# A nanobody against a bacterial nucleotidyltransferase domain

The target is a bacterial protein containing a polymerase beta nucleotidyltransferase domain, and the sequence used here may be just one domain of it. The site spans strands, helices and the loops between them, mixing exposed hydrophobic side chains with many acidic ones.

Target sequence: MSPELLESIVKRIVDGYNPDKIILFGSYAYGTPTEDSDLDLFIVKDDNRKSMDRFCEVMKILRDVKGVSIEPLVFTNEELKKRVGLEDDFILEIMNRGKVMCERSPGALHPG

Starting nanobody: EVQLVESGGGLVQAGGSLRLSCVASGIDYKMNLMAWYRQPPGNERDWVATIYRTTTRYADSVKGRFTVSRDNAKNTLYLQMNSLEPEDTATYYCWDLMRFIWGQGTLVTVSS

The two are predicted to dock like this:
């Protein structure tokens, strides 16, 4: 997958869904992607809809994208906090090793 | 409406094996991101294993003994538990991380 296609996908999600954060994970972030590799995106947005409805909204935005298989994970901040508190290694790996592709900064991103 | 139903729990002697199943009801259901958790008597739920697409993750306490797998054609998530120890005694739950639903749980008791 070309960097231009990835950037286009991220821009579509930003423009159409306006998430708080998009994190690239899986083979494209820290593995060896193949032609059959899916694009793994973890999206954070405080959206009061049920998880499946958030997923469907993002898939509508991406419906015309060709050349890659995408199945995003869409969590709220509360849901993410709960999973981190349960020490789910899958979620922790995304947070620790994932590549942040976009992050909306409400003025809270100072180190320290 | 989607429901998760666990089965396969029971009483087993230490060193024994059990295979748990979690069946999802619903047409067109895809078990893309699923996990197993367990709740020992009198304790909080602990993460056991997560499966995302073809990638699996395990808690250190079960690595090498437990194997998670999935059959999407049957909407079924499996947990193969080998070399069981009394400390594995718990109610085991399957969890759909995309839909944020739990099953009802299935009790596993490992006697010494």
């Amino acid at each position: 997958m070309s960097p231009e296609l990835l950037e286009s996908i991220v821009k579509r999600i930003v423009d159409g869904y306006n998430p708080d954060k998009i994190i690239l994970f899986g083979s494209y972030a820290y593995g060896t992607p193949t032609e059959d590799s899916d694009l793994d995106l973890f999206i954070v947005k405080d959206d009061n809809r049920k998880s499946m409805d958030r997923f469907c909204e993002v898939m509508k935005i991406l419906r015309d994208v060709k050349g890659v298989s995408i199945e995003p994970l869409v969590f709220t901040n509360e849901e993410l906090k709960k999973r981190v508190g349960l020490e789910d290694d899958f979620i922790l790996e995304i947070m620790n090793r994932g590549k942040v592709m976009c992050e909306r900064s409400p003025g809270a991103l100072h180190p320290g | 409406e989607v429901q998760l139903v666990e089965s396969g729990g029971g009483l087993v002697q230490a060193g024994g094996s059990l295979r748990l199943s979690c069946v999802a009801s619903g047409i067109d259901y895809k078990m893309n991101l699923m996990a197993w958790y367990r709740q020992p008597p009198g304790n909080e739920r602990d993460w056991v294993a997560t499966i995302y697409r073809t990638t699996t993750r395990y808690a250190d306490s079960v690595k090498g003994r437990f194997t998670v797998s999935r059959d999407n054609a049957k909407n079924t998530l499996y947990l193969q538990m080998n070399s069981l120890e009394p400390e594995d005694t718990a109610t085991y739950y399957c969890w759909d991380l995309m839909r944020f639903i739990w099953g009802q749980g299935t009790l596993v008791t490992v006697s010494s």

Numbering is sequential along each chain and follows no antibody scheme. None of these nanobodies has been made or assayed, so the structures and the effects on binding are all predictions.

In the starting model, CDR1 lies by the target's Glu71 and Leu73, CDR2 covers Phe90 and the surrounding carboxylates, and CDR3 reaches across to Met52, Phe55 and Phe75. The nanobody's framework residues Tyr37 and Trp47 meet the target between Arg83 and Asp89. Every mutation is in the nanobody, and each variant is built on and compared with the reference, the best design up to that point.

## The hydrophobic patches and their edges

L33Y/R53G is predicted to leave binding about unchanged. In the reference, Leu33 rests on the target's Leu73 and Phe90, while Arg53 forms salt bridges with its Asp38 and Asp40. Glycine cannot make those bridges, but the variant has no reliable docked position, so the contacts do not explain the neutral result. The starting design remains the reference.

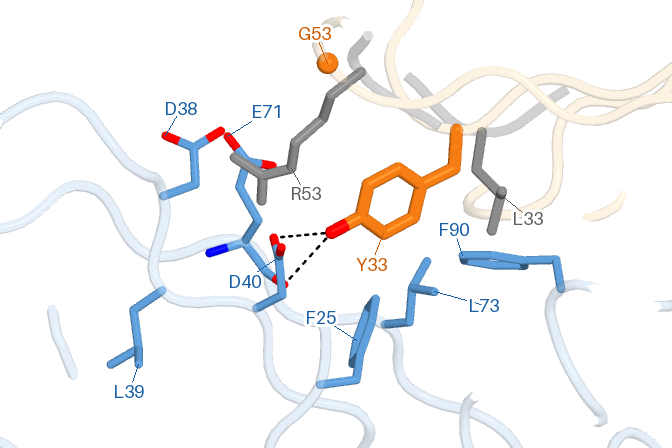
L33Y/R53G near the target's Asp38, Asp40, Leu73 and Phe90, with old side chains in gray, new ones in orange and target residues in blue. Only one of the repeated predictions is pictured each time, with dashes for its possible hydrogen bonds; only those that persist from model to model count as bonds in the text.

In CDR3, W95K/F100H is computed to be unfavorable. Trp95 lies against the target's Arg83, and Phe100 against its Ser51, Phe75 and Glu79. The variant's placement is uncertain, but lysine could bring a positive charge next to an arginine, and histidine offers a smaller, more polar ring. Either could be responsible.

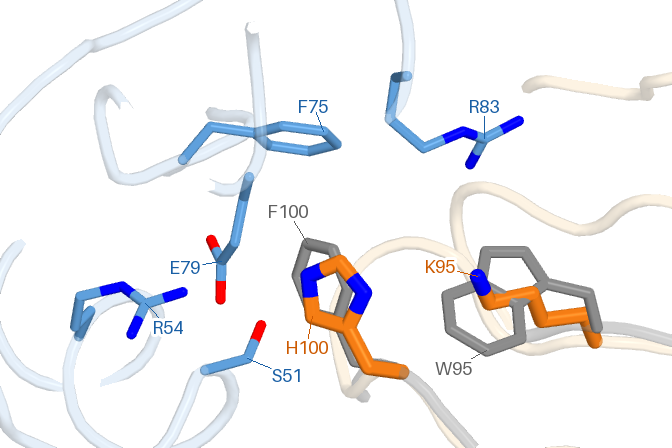
W95K/F100H with the target's Ser51, Phe75, Glu79 and Arg83.

## CDR2 and the carboxylates around Phe90

T50N/Y52E is predicted to impair binding. The nanobody's Thr50 hydrogen-bonds to the target's Asp88 and touches Phe90, while its Tyr52 lies on Phe25 and Phe90 and hydrogen-bonds to Asp40. No dependable pose emerges for the variant. Glutamate looks a poor match for aromatic rings and an aspartate, though the asparagine may contribute too.

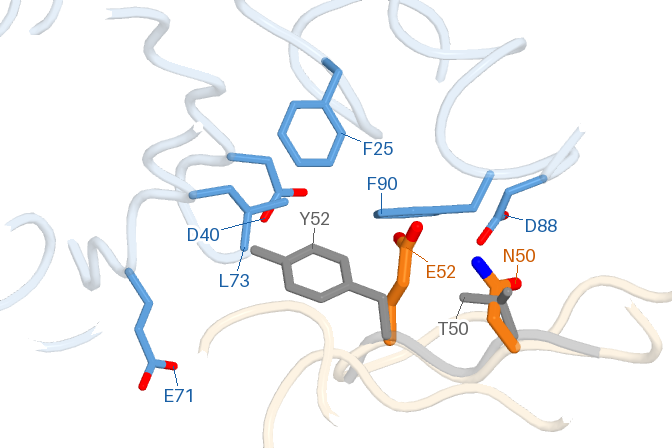
T50N/Y52E laid onto the reference pose, with the target's Phe25, Asp40, Asp88 and Phe90.

Y52F/R53V is also computed to be unfavorable. Phenylalanine keeps the ring but lacks the hydroxyl, and valine has no charge, so both positions lose their means of polar pairing with the target's Asp40. That is a plausible cost, although the variant's position is unresolved and the two losses cannot be separated.

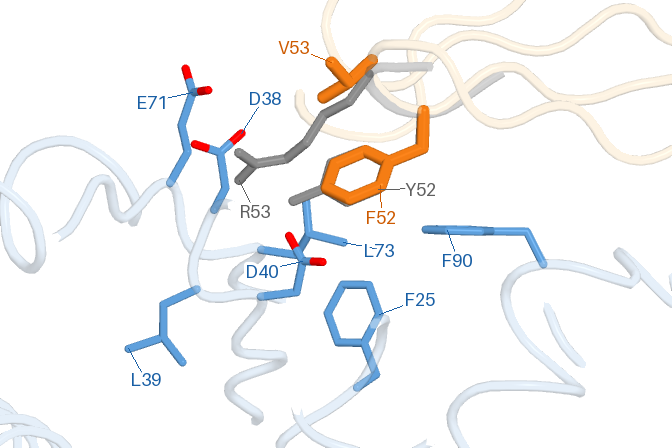
Y52F/R53V overlaid on the reference pose, beside the target's Phe25, Asp38, Asp40 and Phe90.

R57P on its own is predicted to impair binding. Arg57 lies over the target's Phe90 and forms salt bridges with Asp89 and Glu93. The model cannot place the variant with confidence. Proline probably lacks the reach to cover this surface, and it may also strain the local backbone.

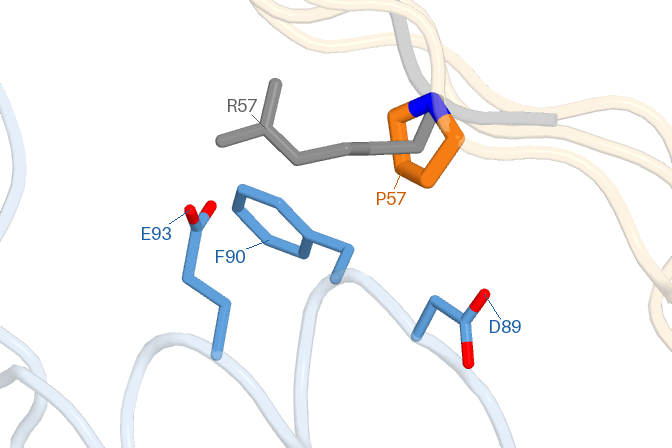
R57P with the target's Asp89, Phe90 and Glu93.

For T50F/R99G, the computed effect is unfavorable. A bulky ring replaces the threonine that bonds to the target's Asp88, and glycine removes the side chain that lies on its Met52. Crowding at one end of the interface or lost contact at the other could explain this, but there is no trustworthy pose to decide between them.

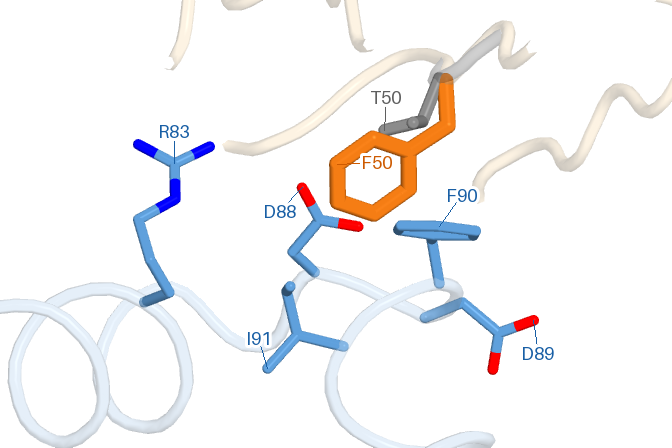
T50F from this variant, laid onto the reference pose near the target's Asp88, Asp89 and Phe90.

Y52E/R53F is predicted to impair binding. Together the mutations add a negative charge and remove a positive one opposite the target's Asp38 and Asp40. Repulsion is a reasonable inference, though the variant's orientation is poorly defined.

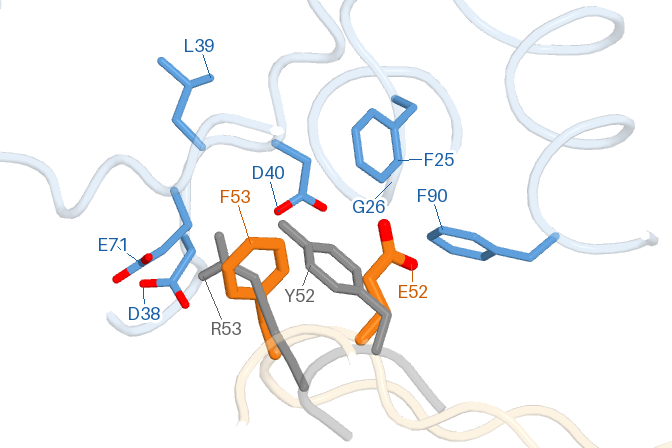
Y52E/R53F with the target's Phe25, Asp38, Asp40 and Phe90.

Y52H/R99E comes out as unfavorable in the calculation, again without a clear binding geometry. Histidine is shorter than tyrosine and may fail to span the target's Phe25, Phe90 and Asp40. Glutamate reverses the charge of the nanobody residue beside the target's Met52, and its share of the effect is unknown.

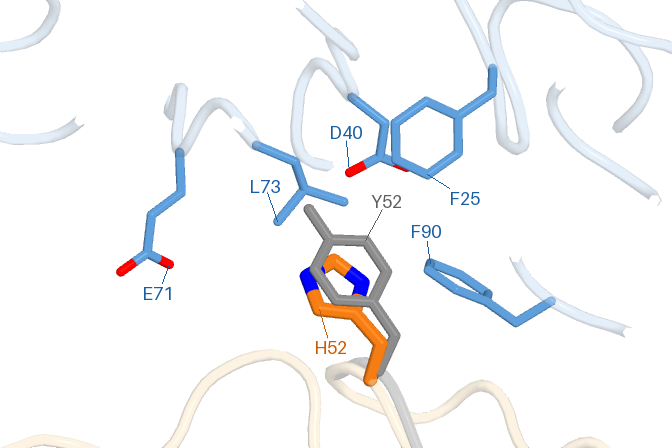
Y52H from this variant, superposed on the reference pose with the target's Phe25, Asp40 and Phe90.

The single mutation R53Q is predicted to impair binding. Glutamine can donate hydrogen bonds but cannot replace the salt bridges to the target's Asp38 and Asp40, and the variant settles into no convincing position. Charge seems useful here, although the neutral L33Y/R53G result suggests that its value depends on context.

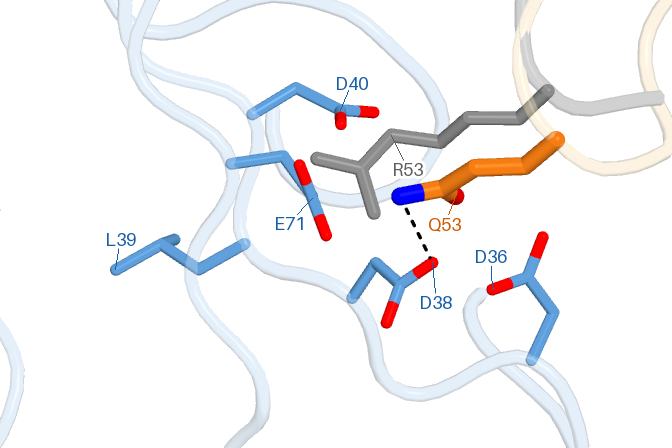
R53Q facing the target's Asp38, Asp40 and Glu71.

T50R/R57Y is computed to be unfavorable. It puts a long cation in place of the threonine at the target's Asp88, and an aromatic ring in place of the arginine that pairs with Asp89 and Glu93. The new contacts cannot be read with confidence, and this pair alone does not tell us which mutation is costly.

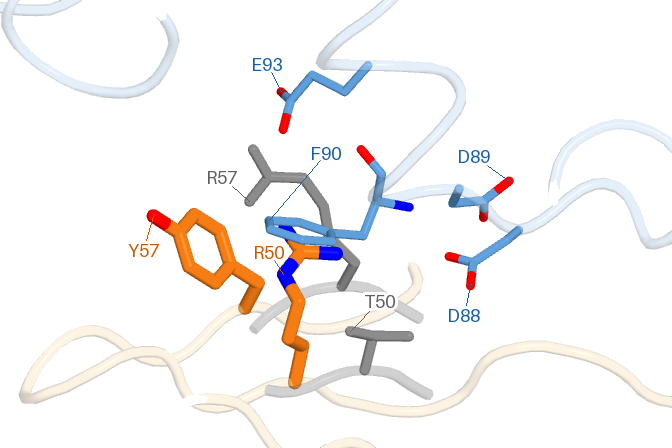
T50R/R57Y with the target's Asp88, Asp89, Phe90 and Glu93.

T50K, made alone, is predicted to impair binding. Lysine might seem a natural partner for the target's Asp88, yet the variant has no well-defined pose. Threonine's compact shape, which lets it bond to Asp88 while touching Phe90, probably matters more than an opposite charge.

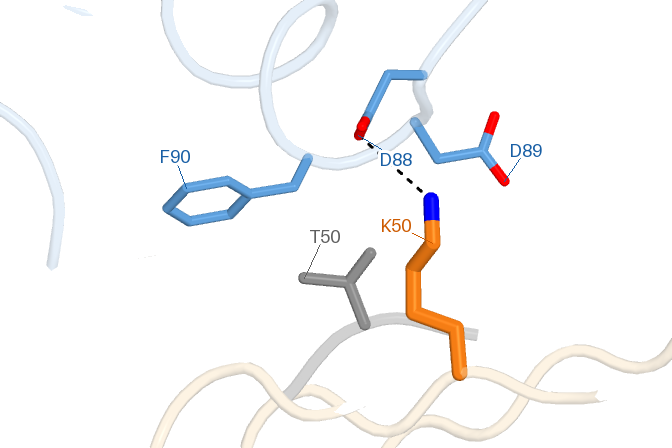
T50K beside the target's Asp88, Asp89 and Phe90.

## From the Glu71 edge across CDR2

In CDR1, K30R is computed to be roughly neutral. Lysine only grazes the target's Glu71, and arginine does the same. Exchanging one cation for another at so marginal a contact apparently changes little, and the mutation is not carried forward.

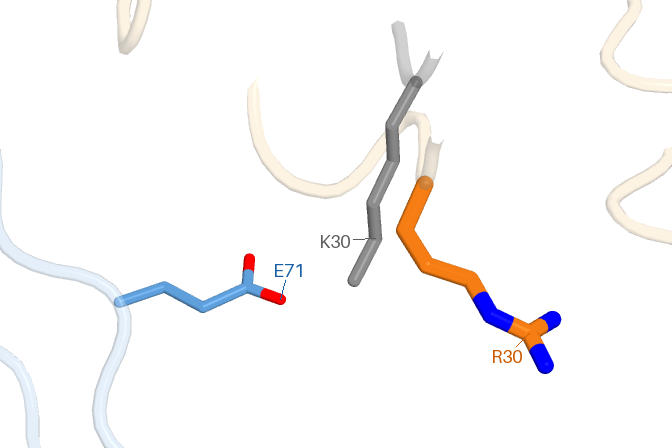
K30R and the target's Glu71.

R53L is predicted to impair binding. Leucine has nothing polar to offer the target's Asp38 and Asp40, and where this variant sits is unclear. As with glutamine, the loss of the salt bridges is a likely cause, with the same caveat from L33Y/R53G.

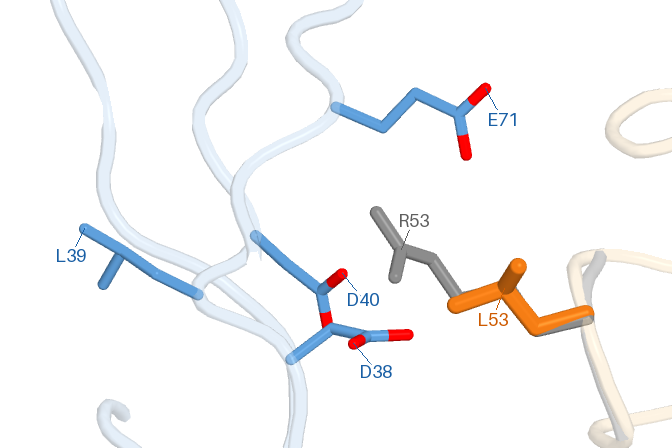
R53L laid onto the reference pose, with the target's Asp38, Asp40 and Glu71.

The computed effect of Y52Q/R57Q is unfavorable. Both original side chains lie on the target's Phe90 while bonding to neighboring carboxylates. Glutamines keep some hydrogen-bonding capacity but offer less flat surface, which may be the problem, although the model gives no firm arrangement to check.

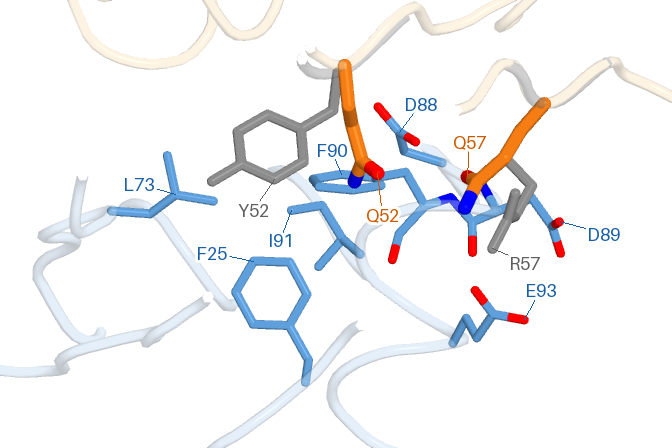
Y52Q/R57Q overlaid on the reference pose, with the target's Phe25, Asp89, Phe90 and Glu93.

T50I is predicted to impair binding and yields no secure placement. Isoleucine is beta-branched like threonine, but it is larger and has no hydroxyl for the target's Asp88. Every replacement tried at this position is bulkier than threonine, so tight space and a precisely placed hydrogen bond are both plausible explanations. The starting design is still the reference.

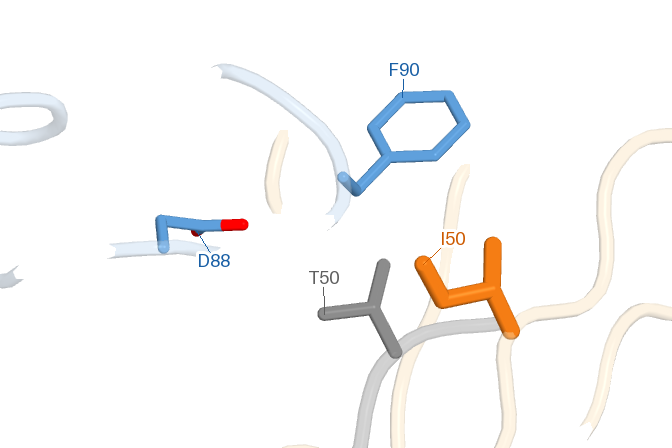
T50I with the target's Asp88 and Phe90.

## The Glu93 rim, Glu71 and the Phe75 patch

R57Y/F100W is predicted to improve binding greatly. Tyr57 gives up the arginine's salt bridges but lies against the target's Asp89, Phe90 and Glu93, with a hydrogen bond to Glu93. Trp100 meets the same target residues as the phenylalanine, Ser51, Phe75 and Glu79, with a larger ring. In the framework, Trp47 gains a hydrogen bond to the target's Asp88 as Tyr37 loses one.

Broader aromatic coverage may account for the gain, but neither mutation is tested alone. The presence of R57Y here does suggest that T50R was the liability in the earlier pairing. Both mutations enter the new reference.

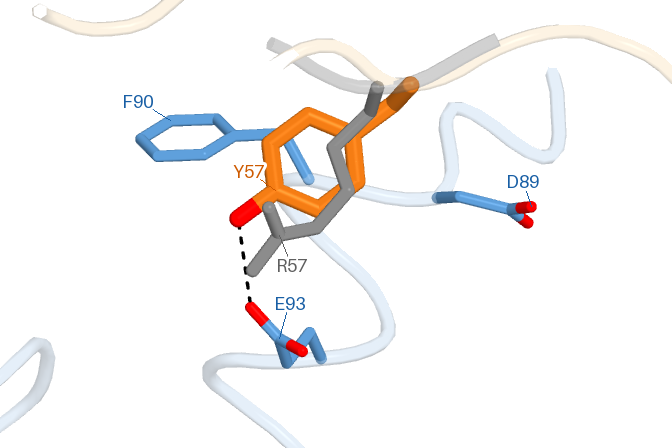
R57Y from this variant, with the target's Asp89, Phe90 and Glu93.

N32L is computed to be strongly favorable. Asn32 hydrogen-bonds to the target's Glu71 in the starting model, but in the current reference it hardly reaches that residue. Leucine packs against it, presumably along the nonpolar stem of the glutamate.

Elsewhere, the nanobody's Tyr29 gains contact with the target's Phe55 and a hydrogen bond to Glu71. Tyr37 recovers its bond to the target's Asp88, while Trp95 loses contact with Arg83. The gain belongs to this one mutation, though it may act partly by reseating CDR1. The variant becomes the reference.

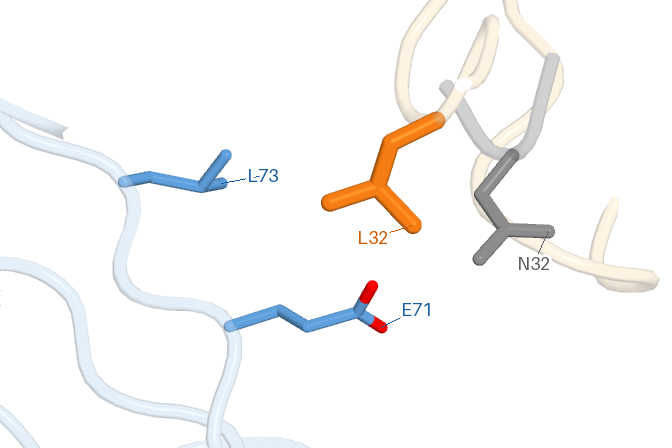
N32L next to the target's Glu71 and Leu73.

Y57H/R99Q is predicted to impair binding severely. His57 still lies on the target's Asp89, Phe90 and Glu93 but loses the hydrogen bond to Glu93, and Gln99 only brushes the target's Met52. The nanobody's Tyr29 loses its contacts with Phe55 and Glu71, and its Asp60 comes close to the target's Asp89, a like charge. Tyr37 gains a hydrogen bond to the target's Arg83. The shorter ring and the possible repulsion could both contribute, but the mutations are not separated, and neither is kept.

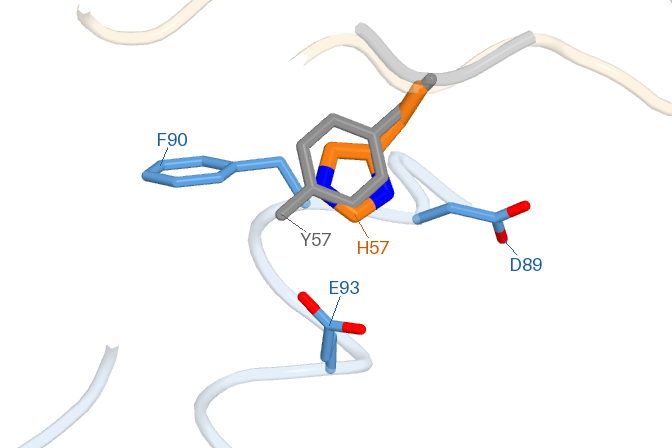
Y57H from this variant, with the target's Asp89, Phe90 and Glu93.

L97Y/R99E is predicted to improve binding. Leu97 rests on the target's Arg83 and makes a backbone hydrogen bond to it. Tyr97 instead lies on the target's Ser51, Leu73 and Phe75, bonding to Ser51 through its own backbone and also to the backbone of Val74. Glu99 has little of the arginine's contact with the target's Met52.

Around them, Leu32 gains contact with the target's Leu73, Trp95 returns to Arg83, and Tyr37 gains a bond to Arg83 while losing the one to Asp88. Tyr29 again loses Phe55 and Glu71. Those Tyr29 contacts and the packing at position 99 therefore seem dispensable in this setting, which points toward position 57 in the preceding variant. The tyrosine's new contacts are an appealing explanation for the gain, but an effect of R99E cannot be excluded. Both mutations are kept.

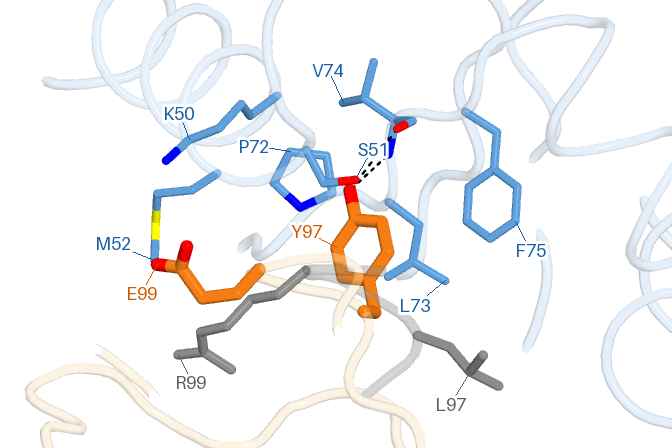
L97Y/R99E with the target's Ser51, Met52, Leu73, Val74 and Phe75.

## The whole interface

The best design overall carries N32L/R57Y/L97Y/R99E/F100W. It is predicted to bind far better than the starting nanobody, and its interface is modelled with confidence.

Final nanobody: EVQLVESGGGLVQAGGSLRLSCVASGIDYKMLLMAWYRQPPGNERDWVATIYRTTTYYADSVKGRFTVSRDNAKNTLYLQMNSLEPEDTATYYCWDYMEWIWGQGTLVTVSS

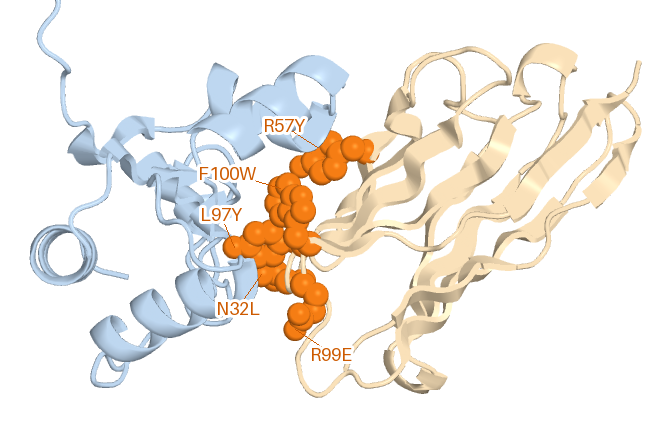
The final complex, with the target in pale blue, the nanobody in pale orange and the side chains that differ from the start as orange spheres.

The predictions favor a binder that covers the target's hydrophobic patches with side chains that also satisfy nearby polar groups. Around the target's Phe90, that means a compact Thr50 bonded to Asp88, Tyr52 spanning Phe25 and Asp40, and Tyr57 reaching Glu93. Arg53 supplies positive charge to the target's Asp38, Asp40 and Glu71, while framework residues Tyr37 and Trp47 hydrogen-bond to its Arg83 and Asp88, respectively.

In CDR1, the models favor Leu32 against the target's Glu71 and Leu73, alongside Leu33 on Leu73 and Phe90. In CDR3 they favor large aromatics, with Tyr97 and Trp100 on the target's Phe75 patch and Trp95 on Arg83, while Met98 covers its Met52 and Phe55. The evidence for Tyr57, Tyr97 and Trp100 comes from paired mutations. Position 30 accepts either cation, and position 99 appears to need no close contact.

The predictions disfavor larger side chains at position 50, even positively charged ones, as well as glutamine or leucine at 53 and proline at 57. Replacing Tyr52, or putting histidine at 57 or 100, also looks risky, although those changes are seen only in combination with others.